# Mutations at a helix–loop epitope on an OmpR/PhoB-type domain

## The target and the starting antibody

The epitope centred on a threonine near the end of a target helix, where both chains of the antibody met. The target was an OmpR/PhoB-type domain-containing protein from unclassified Mesorhizobium; domains of this family typically bind DNA in bacterial response regulators. All structures and binding outcomes described here were computed, not measured.

Target sequence: MSETCPCCRQPIPEIVDLTVDQSGILVRNGRFAALTRQEFSVFEDLRTAFPRMRSQEQLLTALYWDRPNEVPELKIIDVFVCKLRKKIKPLGLQIQTVWGQGYRFVPVATTGAANE

Starting antibody Fv, heavy and light chains: VH: DVQLQESGPSLVKPSQTLSLTCSVTGDSVTSGTWSWIRKFPGNRLEYMGYVNIIGSTFYNPSLKSRISITRDTSKNQYYLDLNSVTTEDTATYYCANIEEGYWGQGTLVTVSA VL: DIVLTQSPATLSVTPGNSVSLSCRASQSVSSELHWYQQKSHESPRLLIKYASTSVSGIPSRFSGSGSGTDFTLSINSVETEDFGMYFCQQLYSKLSTFGGGTKLEIK

This is the structural model for those sequences.
């Protein structure tokens, strides 16, 4: 049986040509995005949690786990996601809003392997 | 019926790299999230990290400078490398898929001079 | 890290009696909590997933309840094969953590 994503019914793709540098630089298909520390942390949390969805509370905990007395309001996560989406869209990467619940990394089927 | 089996050395010297293999049968290593967990003497369990469906990894921050988890989809295996071990790394090591509740039998690794 | 505190550390019980084991989280983990049994020289056995969802092949005398920070594993009419260690595990954060365990002893 072929595996499919339970949320989108598509085959679970490999993400090829994505290079992730720990300084917050993403490179894919000859394009790049420079993420702030918070944007990079959100991106990595969502990517490593795939296929699970992450709530705003879970993302906030992940970003501020070592600073529990400095935790901002939950809605700051929405701001980080908004900025992150704008930066990664040119790379062909997406983040799905799960309304009323949070966010999920969206793996996008790539055709790049055939054209490389 | 999914089965997980750990393999590797039972004795490792301090400062060396501990390397373990998990062989998965009955499921694909690319169809789930696959974890390494260890149990210290005294029954304390520690989550070490995982590799997910798309090959992304997460590591326990306490181990991040020393740990690597990789997989080989052609062999249907995934691996643990733990660098620079000390006697405090003596534990029973398990491979697991915690979302489905599948665990290997565990392998005791002793770090001793 | 999310700390899970299990109590009591040891529980002695006569077979036929019912018991409750406690797991308390240092912050909310929603319902993202599993319960395991581990007997000597065996791997952990999943009893209850996501706080209260039953697992196929596990006797119905095992049940789970709770959400947020306070969770309970209940064993109705304990049997002699139930002795061993019981652990809770949270999956709420990517860094999953385990409780220190409760040892169930048959009196």
């Amino acid at each position: 049986m072929s595996e499919t994503c339970p949320c989108c019914r598509q085959p679970i793709p490999e993400i090829v040509d994505l290079t992730v540098d720990q300084s917050g630089i993403l490179v894919r298909n000859g394009r790049f995005a420079a993420l702030t520390r918070q944007e990079f942390s959100v991106f990595e949390d969502l990517r490593t949690a795939f296929p699970r969805m992450r709530s705003q509370e879970q993302l906030l905990t992940a970003l501020y786990w070592d600073r529990p007395n400095e935790v901002p309001e939950l809605k700051i996560i929405d701001v980080f996601v908004c900025k992150l989406r704008k930066k990664i869209k040119p790379l062909g990467l997406q983040i799905q809003t799960v309304w009323g619940q949070g966010y999920r990394f969206v793996p996008v089927a790539t055709t790049g392997a055939a054209n490389e | 019926d999914v089965q997980l089996q750990e393999s590797g050395p039972s004795l490792v010297k301090p400062s060396q790299t501990l390397s373990l293999t998990c062989s998965v049968t009955g499921d694909s290593v690319t169809s789930g999230t696959w974890s390494w967990i260890r149990k210290f003497p005294g029954n304390r369990l520690e989550y070490m990290g995982y590799v997910n469906i798309i090959g992304s990894t997460f590591y326990n921050p306490s181990l991040k400078s020393r740990i690597s988890i990789t997989r080989d989809t052609s062999k249907n295996q995934y691996y643990l490398d733990l660098n620079s071990v000390t006697t405090e790394d003596t534990a029973t090591y398990y491979c697991a898929n915690i979302e489905e509740g599948y665990w290997g039998q565990g392998t005791l690794v002793t770090v001793s001079a | 890290d999310i700390v899970l505190t299990q109590s009591p550390a040891t529980l002695s019980v006569t077979p036929g009696n019912s018991v409750s084991l406690s797991c308390r989280a240092s912050q909310s983990v929603s319902s993202e909590l599993h319960w395991y049994q581990q007997k000597s020289h065996e791997s952990p056995r999943l009893l209850i997933k996501y706080a209260s969802t039953s697992v196929s092949g596990i006797p119905s005398r095992f049940s789970g309840s709770g959400s947020g920070t306070d969770f309970t594993l209940s064993i109705n009419s304990v049997e002699t094969e139930d002795f061993g260690m019981y652990f809770c595990q949270q999956l709420y954060s990517k860094l999953s953590t385990f409780g220190g365990g409760t040892k169930l002893e048959i009196k």

Residues are numbered sequentially along each chain. The threonine was target Thr48. In the starting model, heavy Tyr50, Asn52 and Ser56, all in CDR-H2, packed on it or hydrogen-bonded to it, and light Lys94 in CDR-L3 reached it from the other side. Around it lay acidic Asp45 and basic Arg47 on the helix, an apolar patch of Ile12, Phe50, Pro51 and Phe105, and the basic loop residues Arg52 and Arg54. The starting design was the first incumbent.

## Trial 1: heavy N52E and I54S

Two CDR-H2 residues changed together, N52E and I54S. The predicted binding call for the pair against the target was a loss, and the incumbent stayed. Heavy Asn52 had hydrogen-bonded through its side chain to the backbone of target Arg47, Thr48 and Phe50, while heavy Ile54 had packed on Phe50 and Phe105. The variant's contacts could not be modelled reliably. Serine offers less apolar surface than isoleucine, which may have contributed, but the two effects could not be separated.

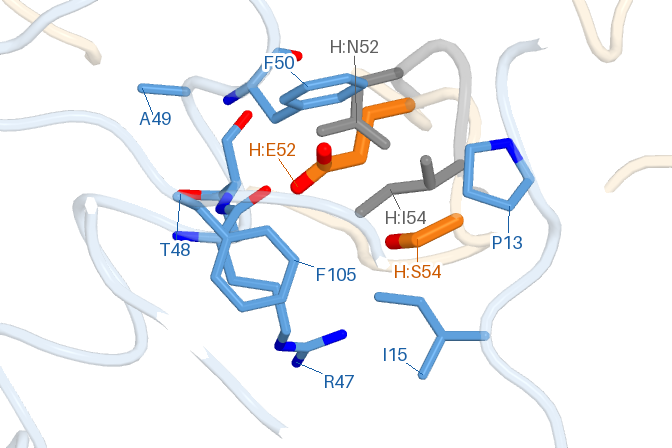
Heavy N52E and I54S laid onto the earlier design's pose, with old side chains in gray, new ones in orange and target residues, including Thr48, Phe50 and Phe105, in blue. In every panel, a dashed line is a polar contact in that particular model; only those that persist from model to model count as bonds in the text.

## Trial 2: heavy I54Q and S56Q

Heavy I54Q was paired with S56Q, also in CDR-H2. The double variant was dropped: it was predicted to bind the target worse than the incumbent. Ile54 had covered target Phe50 and Phe105; Ser56 had hydrogen-bonded to Arg47 and packed on Arg47 and Thr48. No dependable replacement contacts emerged. Polar glutamine probably suited the aromatic patch poorly at position 54, though the share owed to S56Q remained unknown.

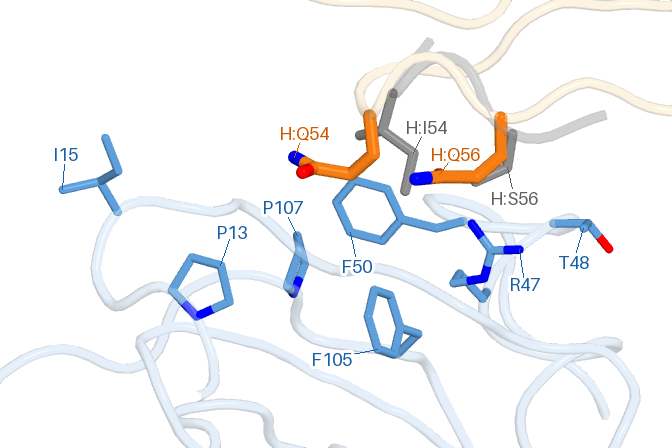
Heavy I54Q and S56Q near target Arg47, Thr48, Phe50 and Phe105.

## Trial 3: light L91F

Light L91F, in CDR-L3, was evaluated for its effect on binding to the target, and the predicted call was neutral. The incumbent was retained. Leucine had hydrogen-bonded to target Arg52 through its own backbone, and phenylalanine did the same. Because the side chain was not the contacting group, its replacement plausibly mattered little.

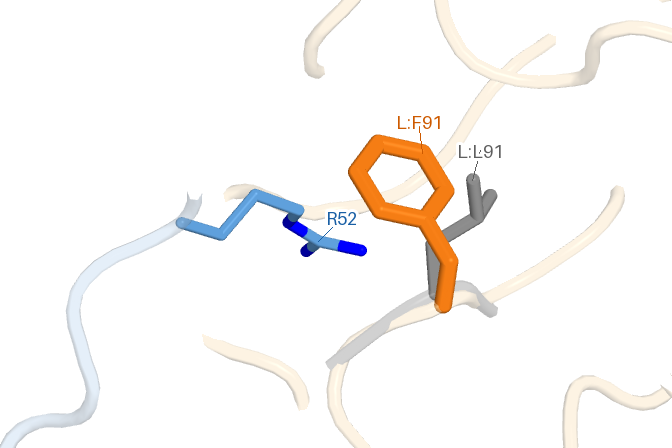
Light L91F beside target Arg52.

## Trial 4: light S93Y

Light S93Y placed a large aromatic residue in CDR-L3. The predicted binding call against the target was no change, so the incumbent stood. Ser93 had made only marginal contact with target Arg54, whereas Tyr93 packed on Thr61. The new contact apparently added too little to shift the prediction.

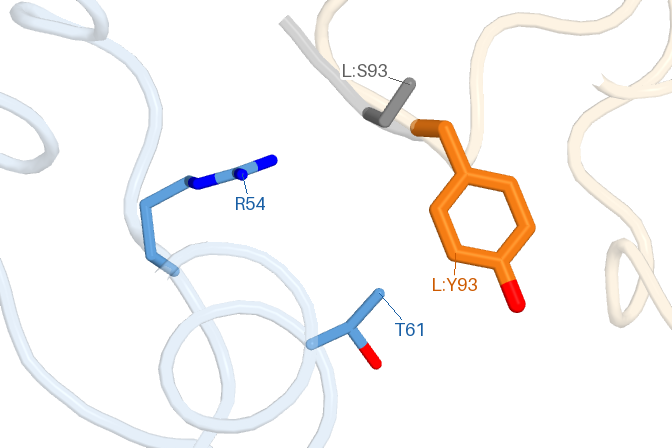
Light S93Y with target Arg54 and Thr61.

## Trial 5: heavy N52M

Heavy N52M changed the central CDR-H2 asparagine alone. The variant was dropped, with predicted binding worse than the incumbent's. Asn52 had held the backbone of target Arg47, Thr48 and Phe50 by side-chain hydrogen bonds. The methionine had no trustworthy modelled placement, but its side chain cannot replace the asparagine amide's hydrogen bonding, a likely reason for the loss.

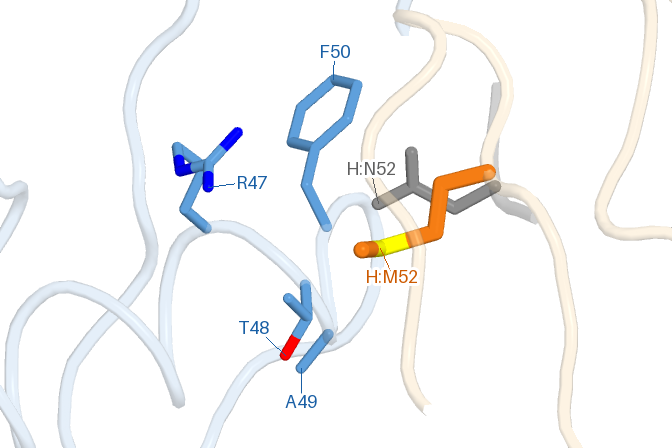
Heavy N52M laid onto the earlier design's pose, near target Arg47, Thr48 and Phe50.

## Trial 6: heavy I53F

Heavy I53F, at the neighbouring CDR-H2 position, was evaluated for its effect on binding to the target, and the predicted call was unfavorable. The incumbent remained. Ile53 had packed on target Ile12 and Pro51. Phenylalanine was equally apolar, so its bulkier, rigid ring may have fitted less well; its contacts were too uncertain to confirm this.

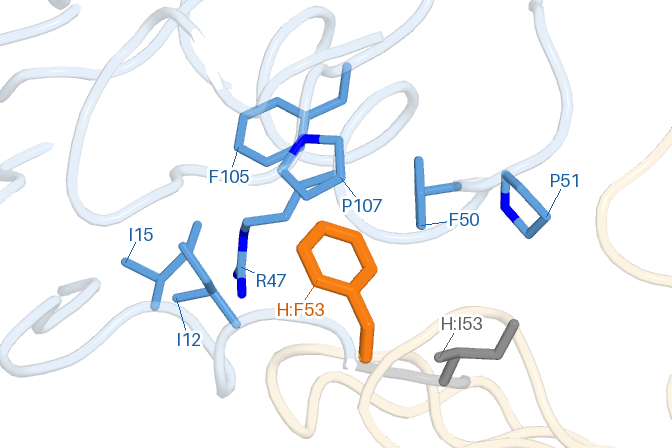
Heavy I53F near target Ile12, Phe50 and Pro51.

## Trial 7: light K94E

Light K94E reversed a charge in CDR-L3. The predicted binding call against the target was a loss, and the incumbent stayed. Lys94 had formed a salt bridge with target Asp45, hydrogen-bonded to Thr48 and packed on Ala49. The glutamate's position was unresolved, but a negative charge would be expected to repel Asp45.

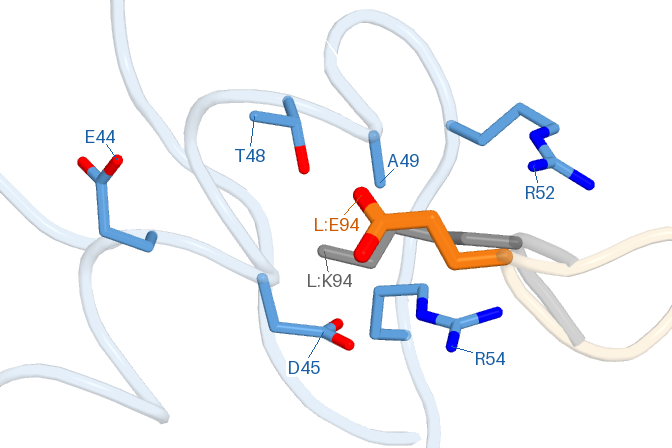
Light K94E laid onto the earlier design's pose, near target Asp45, Thr48 and Ala49.

## Trial 8: heavy I53M and light K94R

Heavy I53M in CDR-H2 was combined with light K94R in CDR-L3. The double variant was a keeper, predicted to bind the target far better, and became the new incumbent. Where Ile53 had packed on target Ile12 and Pro51, Met53 also reached Pro6 and Phe50. Arg94 kept lysine's salt bridge to Asp45 and hydrogen bond to Thr48, and packed on Asp45 rather than Ala49, although it lay near the like-charged Arg54. Wider apolar contact and a retained positive charge could both have helped; the trial did not divide the credit.

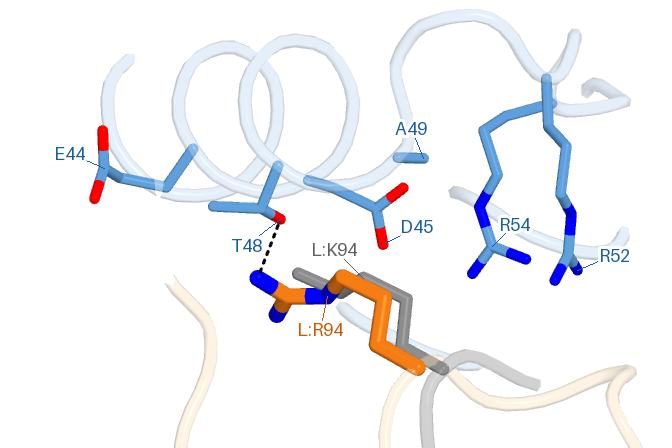
Light K94R with target Asp45, Thr48, Arg52 and Arg54.

## Trial 9: light R94P

Light R94P replaced the newly carried arginine. It was evaluated for its effect on binding to the target, and the predicted call was unfavorable, leaving the incumbent in place. Arg94's salt bridge to target Asp45 and hydrogen bond to Thr48 disappeared; Pro94 packed on Ala62 instead. Light Leu91 also lost its backbone hydrogen bond to Arg52. Loss of the charged side chain probably outweighed the new apolar contact.

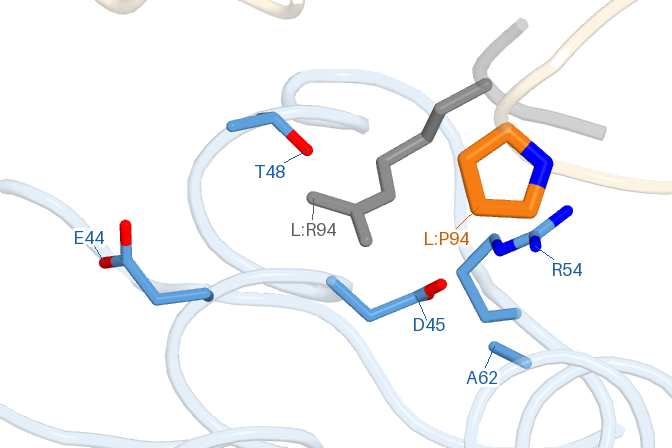
Light R94P with target Asp45, Thr48 and Ala62.

## Trial 10: heavy Y50F

Heavy Y50F removed only a hydroxyl group from CDR-H2. The predicted binding call against the target was a loss, and the incumbent was kept. Tyr50 had both packed on target Thr48 and hydrogen-bonded to its backbone; Phe50 of the heavy chain only packed. Elsewhere, heavy Phe58 gained packing on Thr48, and light Arg94 gained a hydrogen bond to the backbone of Glu44 while losing its closeness to Arg54. The missing hydroxyl was the likeliest cause of the loss.

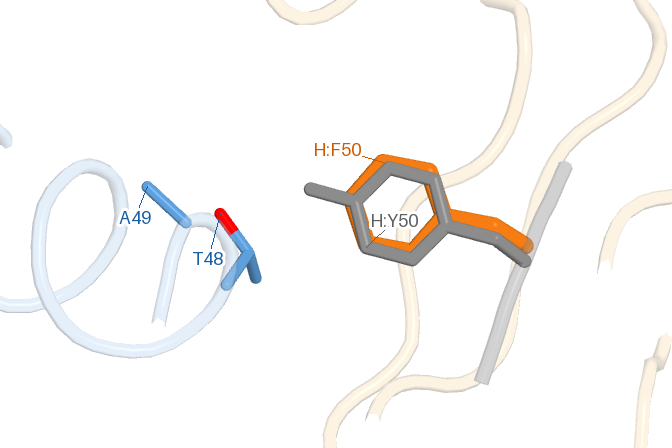
Heavy Y50F with target Thr48 and Ala49.

## Trial 11: light R94N

Light R94N substituted a shorter, neutral polar residue in CDR-L3. The variant was dropped, as it was predicted to bind the target worse than the incumbent. Arg94's salt bridge to target Asp45 gave way to hydrogen bonds from Asn94 to Asp45, Thr48 and Arg52. Heavy Met53 also lost its packing on Pro6. Hydrogen bonding evidently did not compensate in the prediction, perhaps because the positive charge was gone.

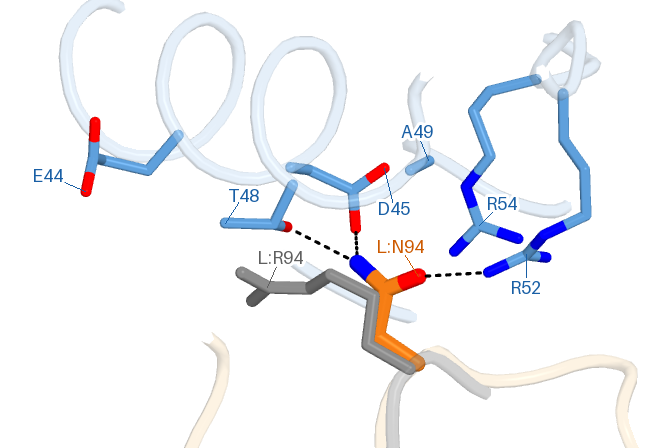
Light R94N with target Asp45, Thr48 and Arg52.

## Trial 12: heavy N52F and E99Q

Heavy N52F in CDR-H2 was joined by E99Q in CDR-H3. The pair was evaluated for its effect on binding to the target, and the predicted call was strongly unfavorable; the incumbent stayed. Asn52 had still hydrogen-bonded to the backbone of target Arg47, Thr48 and Phe50, while Glu99 by then made only slight contact with Arg52. Neither new residue could be placed with confidence. Losing the asparagine's polar group may have contributed, but E99Q was not tested separately.

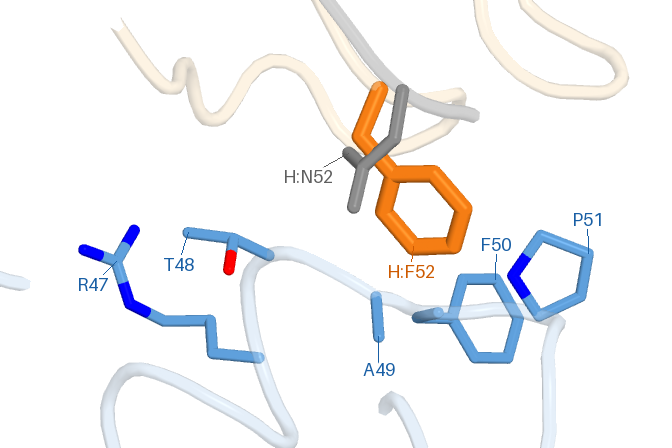
Heavy N52F laid onto the earlier design's pose, near target Arg47, Thr48 and Phe50.

## Trial 13: light Y92W

Light Y92W enlarged an aromatic residue in CDR-L3. The predicted binding call against the target was a gain, and the variant became the incumbent. The backbone hydrogen bonds to target Arg54 and Gln58 persisted, while packing spread from Gln58 to Glu57 and Thr61. Heavy Arg71, in the framework, gained a salt bridge with Glu14, and heavy Met53 lost contact with Pro6. Tryptophan's larger surface offered a plausible explanation.

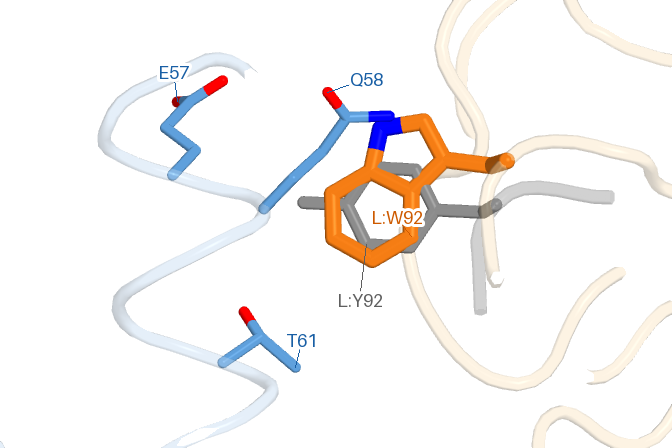
Light Y92W with target Glu57, Gln58 and Thr61.

## Trial 14: heavy S56A

Heavy S56A removed a hydroxyl group from CDR-H2. The variant was a keeper, predicted to bind the target better, and replaced the incumbent. Ala56 retained packing on target Arg47 and Thr48 but lost serine's hydrogen bond to Arg47; heavy Ile54 also lost packing on Pro107. These contacts alone did not explain the gain. Possibly a small apolar residue suited this packed position better than a polar one.

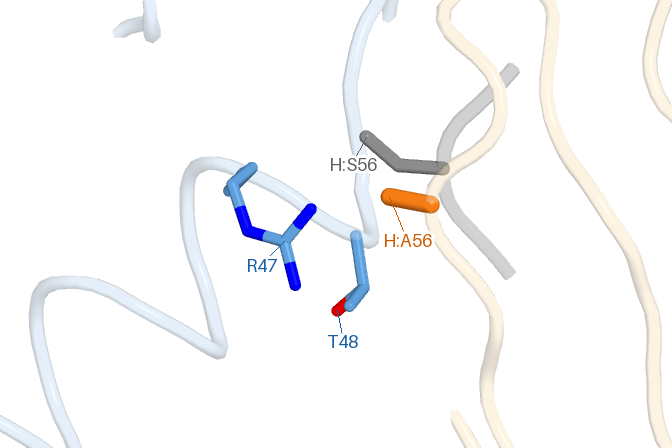
Heavy S56A with target Arg47 and Thr48.

## Trial 15: heavy T30K

Heavy T30K introduced a positive charge in CDR-H1. It was evaluated for its effect on binding to the target, and the predicted call was neutral, so the incumbent remained. Thr30's hydrogen bond to target Glu3 was replaced by loose contact with Glu3, Ile12 and Glu14. Heavy Met53 regained packing on Pro6, and heavy Ile54 on Pro107. Lysine's charge was suited to the nearby acids, but no salt bridge was modelled, which may explain the lack of benefit.

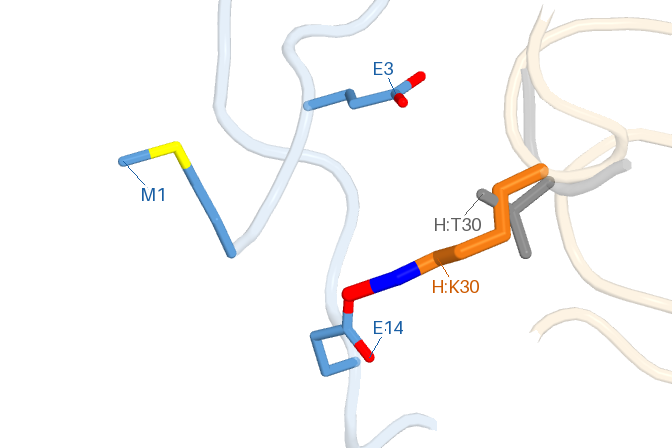
Heavy T30K near target Met1, Glu3 and Glu14.

## Trial 16: heavy E99Y

Heavy E99Y exchanged an acid for an aromatic residue in CDR-H3. The predicted binding call against the target was no change, and the incumbent stayed. Glu99 had no lasting target contact in this design, whereas Tyr99 hydrogen-bonded to and packed on Arg52. Why these added contacts brought no predicted gain was not clear from the model.

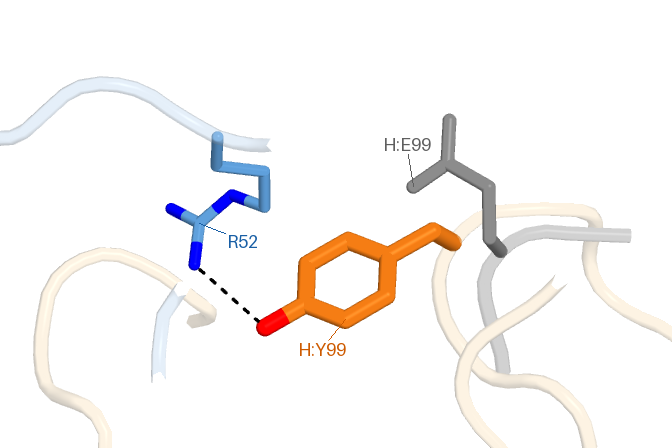
Heavy E99Y beside target Arg52.

## Trial 17: light S93T

Light S93T made a small change in CDR-L3. The variant brought no gain and no loss in predicted binding, and the incumbent was kept. Both serine and threonine only grazed target Arg54, so the modest added bulk probably had little to act on.

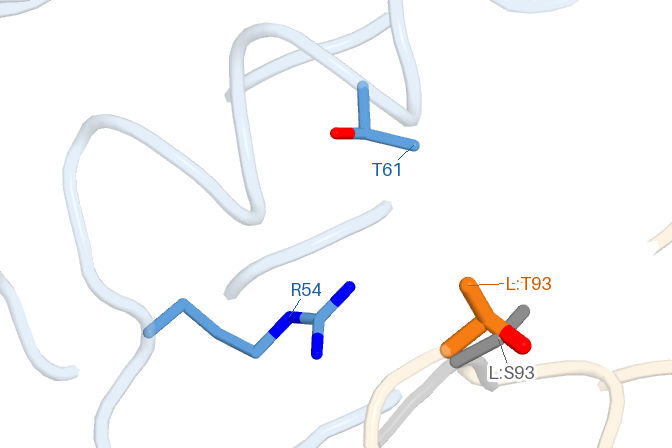
Light S93T with target Arg54 and Thr61.

## The resulting design

The overall best was the incumbent from Trial 14, carrying heavy I53M and S56A with light Y92W and K94R. It was predicted to bind far better than the starting design, with moderate confidence in its modelled interface.

Final antibody Fv, heavy and light chains: VH: DVQLQESGPSLVKPSQTLSLTCSVTGDSVTSGTWSWIRKFPGNRLEYMGYVNMIGATFYNPSLKSRISITRDTSKNQYYLDLNSVTTEDTATYYCANIEEGYWGQGTLVTVSA VL: DIVLTQSPATLSVTPGNSVSLSCRASQSVSSELHWYQQKSHESPRLLIKYASTSVSGIPSRFSGSGSGTDFTLSINSVETEDFGMYFCQQLWSRLSTFGGGTKLEIK

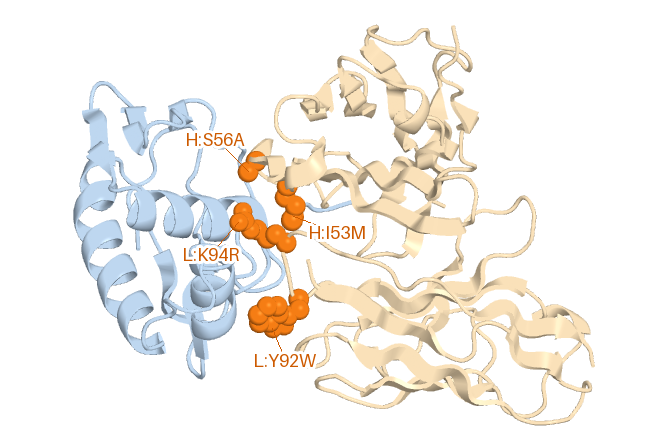
The whole final complex, with the target in pale blue, the binder in pale orange and the side chains that differ from the start as orange spheres.

## What this target wants from a binder

The predictions favored a polar anchor beside an apolar contact on the heavy chain. At heavy 52, asparagine was best kept for its hydrogen bonds to the target backbone: methionine alone was unfavorable, and glutamate and phenylalanine failed in combinations. Heavy 50 favored tyrosine, whose hydroxyl appeared to matter as well as its ring. Heavy 53 favored a flexible apolar side chain over phenylalanine, although methionine's own contribution was never isolated. Isoleucine at heavy 54 suited target Phe50 and Phe105; both polar replacements fared worse, but only alongside other mutations. Heavy 56 favored small, apolar alanine.

On the light chain, position 94 called for a positive charge facing target Asp45. Glutamate, proline and asparagine were all unfavorable, while arginine's advantage over lysine remained entangled with heavy I53M. Position 92 favored the broad aromatic surface of tryptophan against the helix bearing Glu57, Gln58 and Thr61.

Other positions appeared more permissive. Light 91 acted through its backbone and accepted phenylalanine, light 93 tolerated tyrosine or threonine, and heavy 30 accepted lysine without benefit. Heavy 99 accepted tyrosine, but its tolerance of glutamine remained unresolved. The predictions therefore favored preserving the asparagine anchor and the light-chain positive charge, and avoiding acidic residues opposite Asp45; added contacts alone did not ensure a better prediction.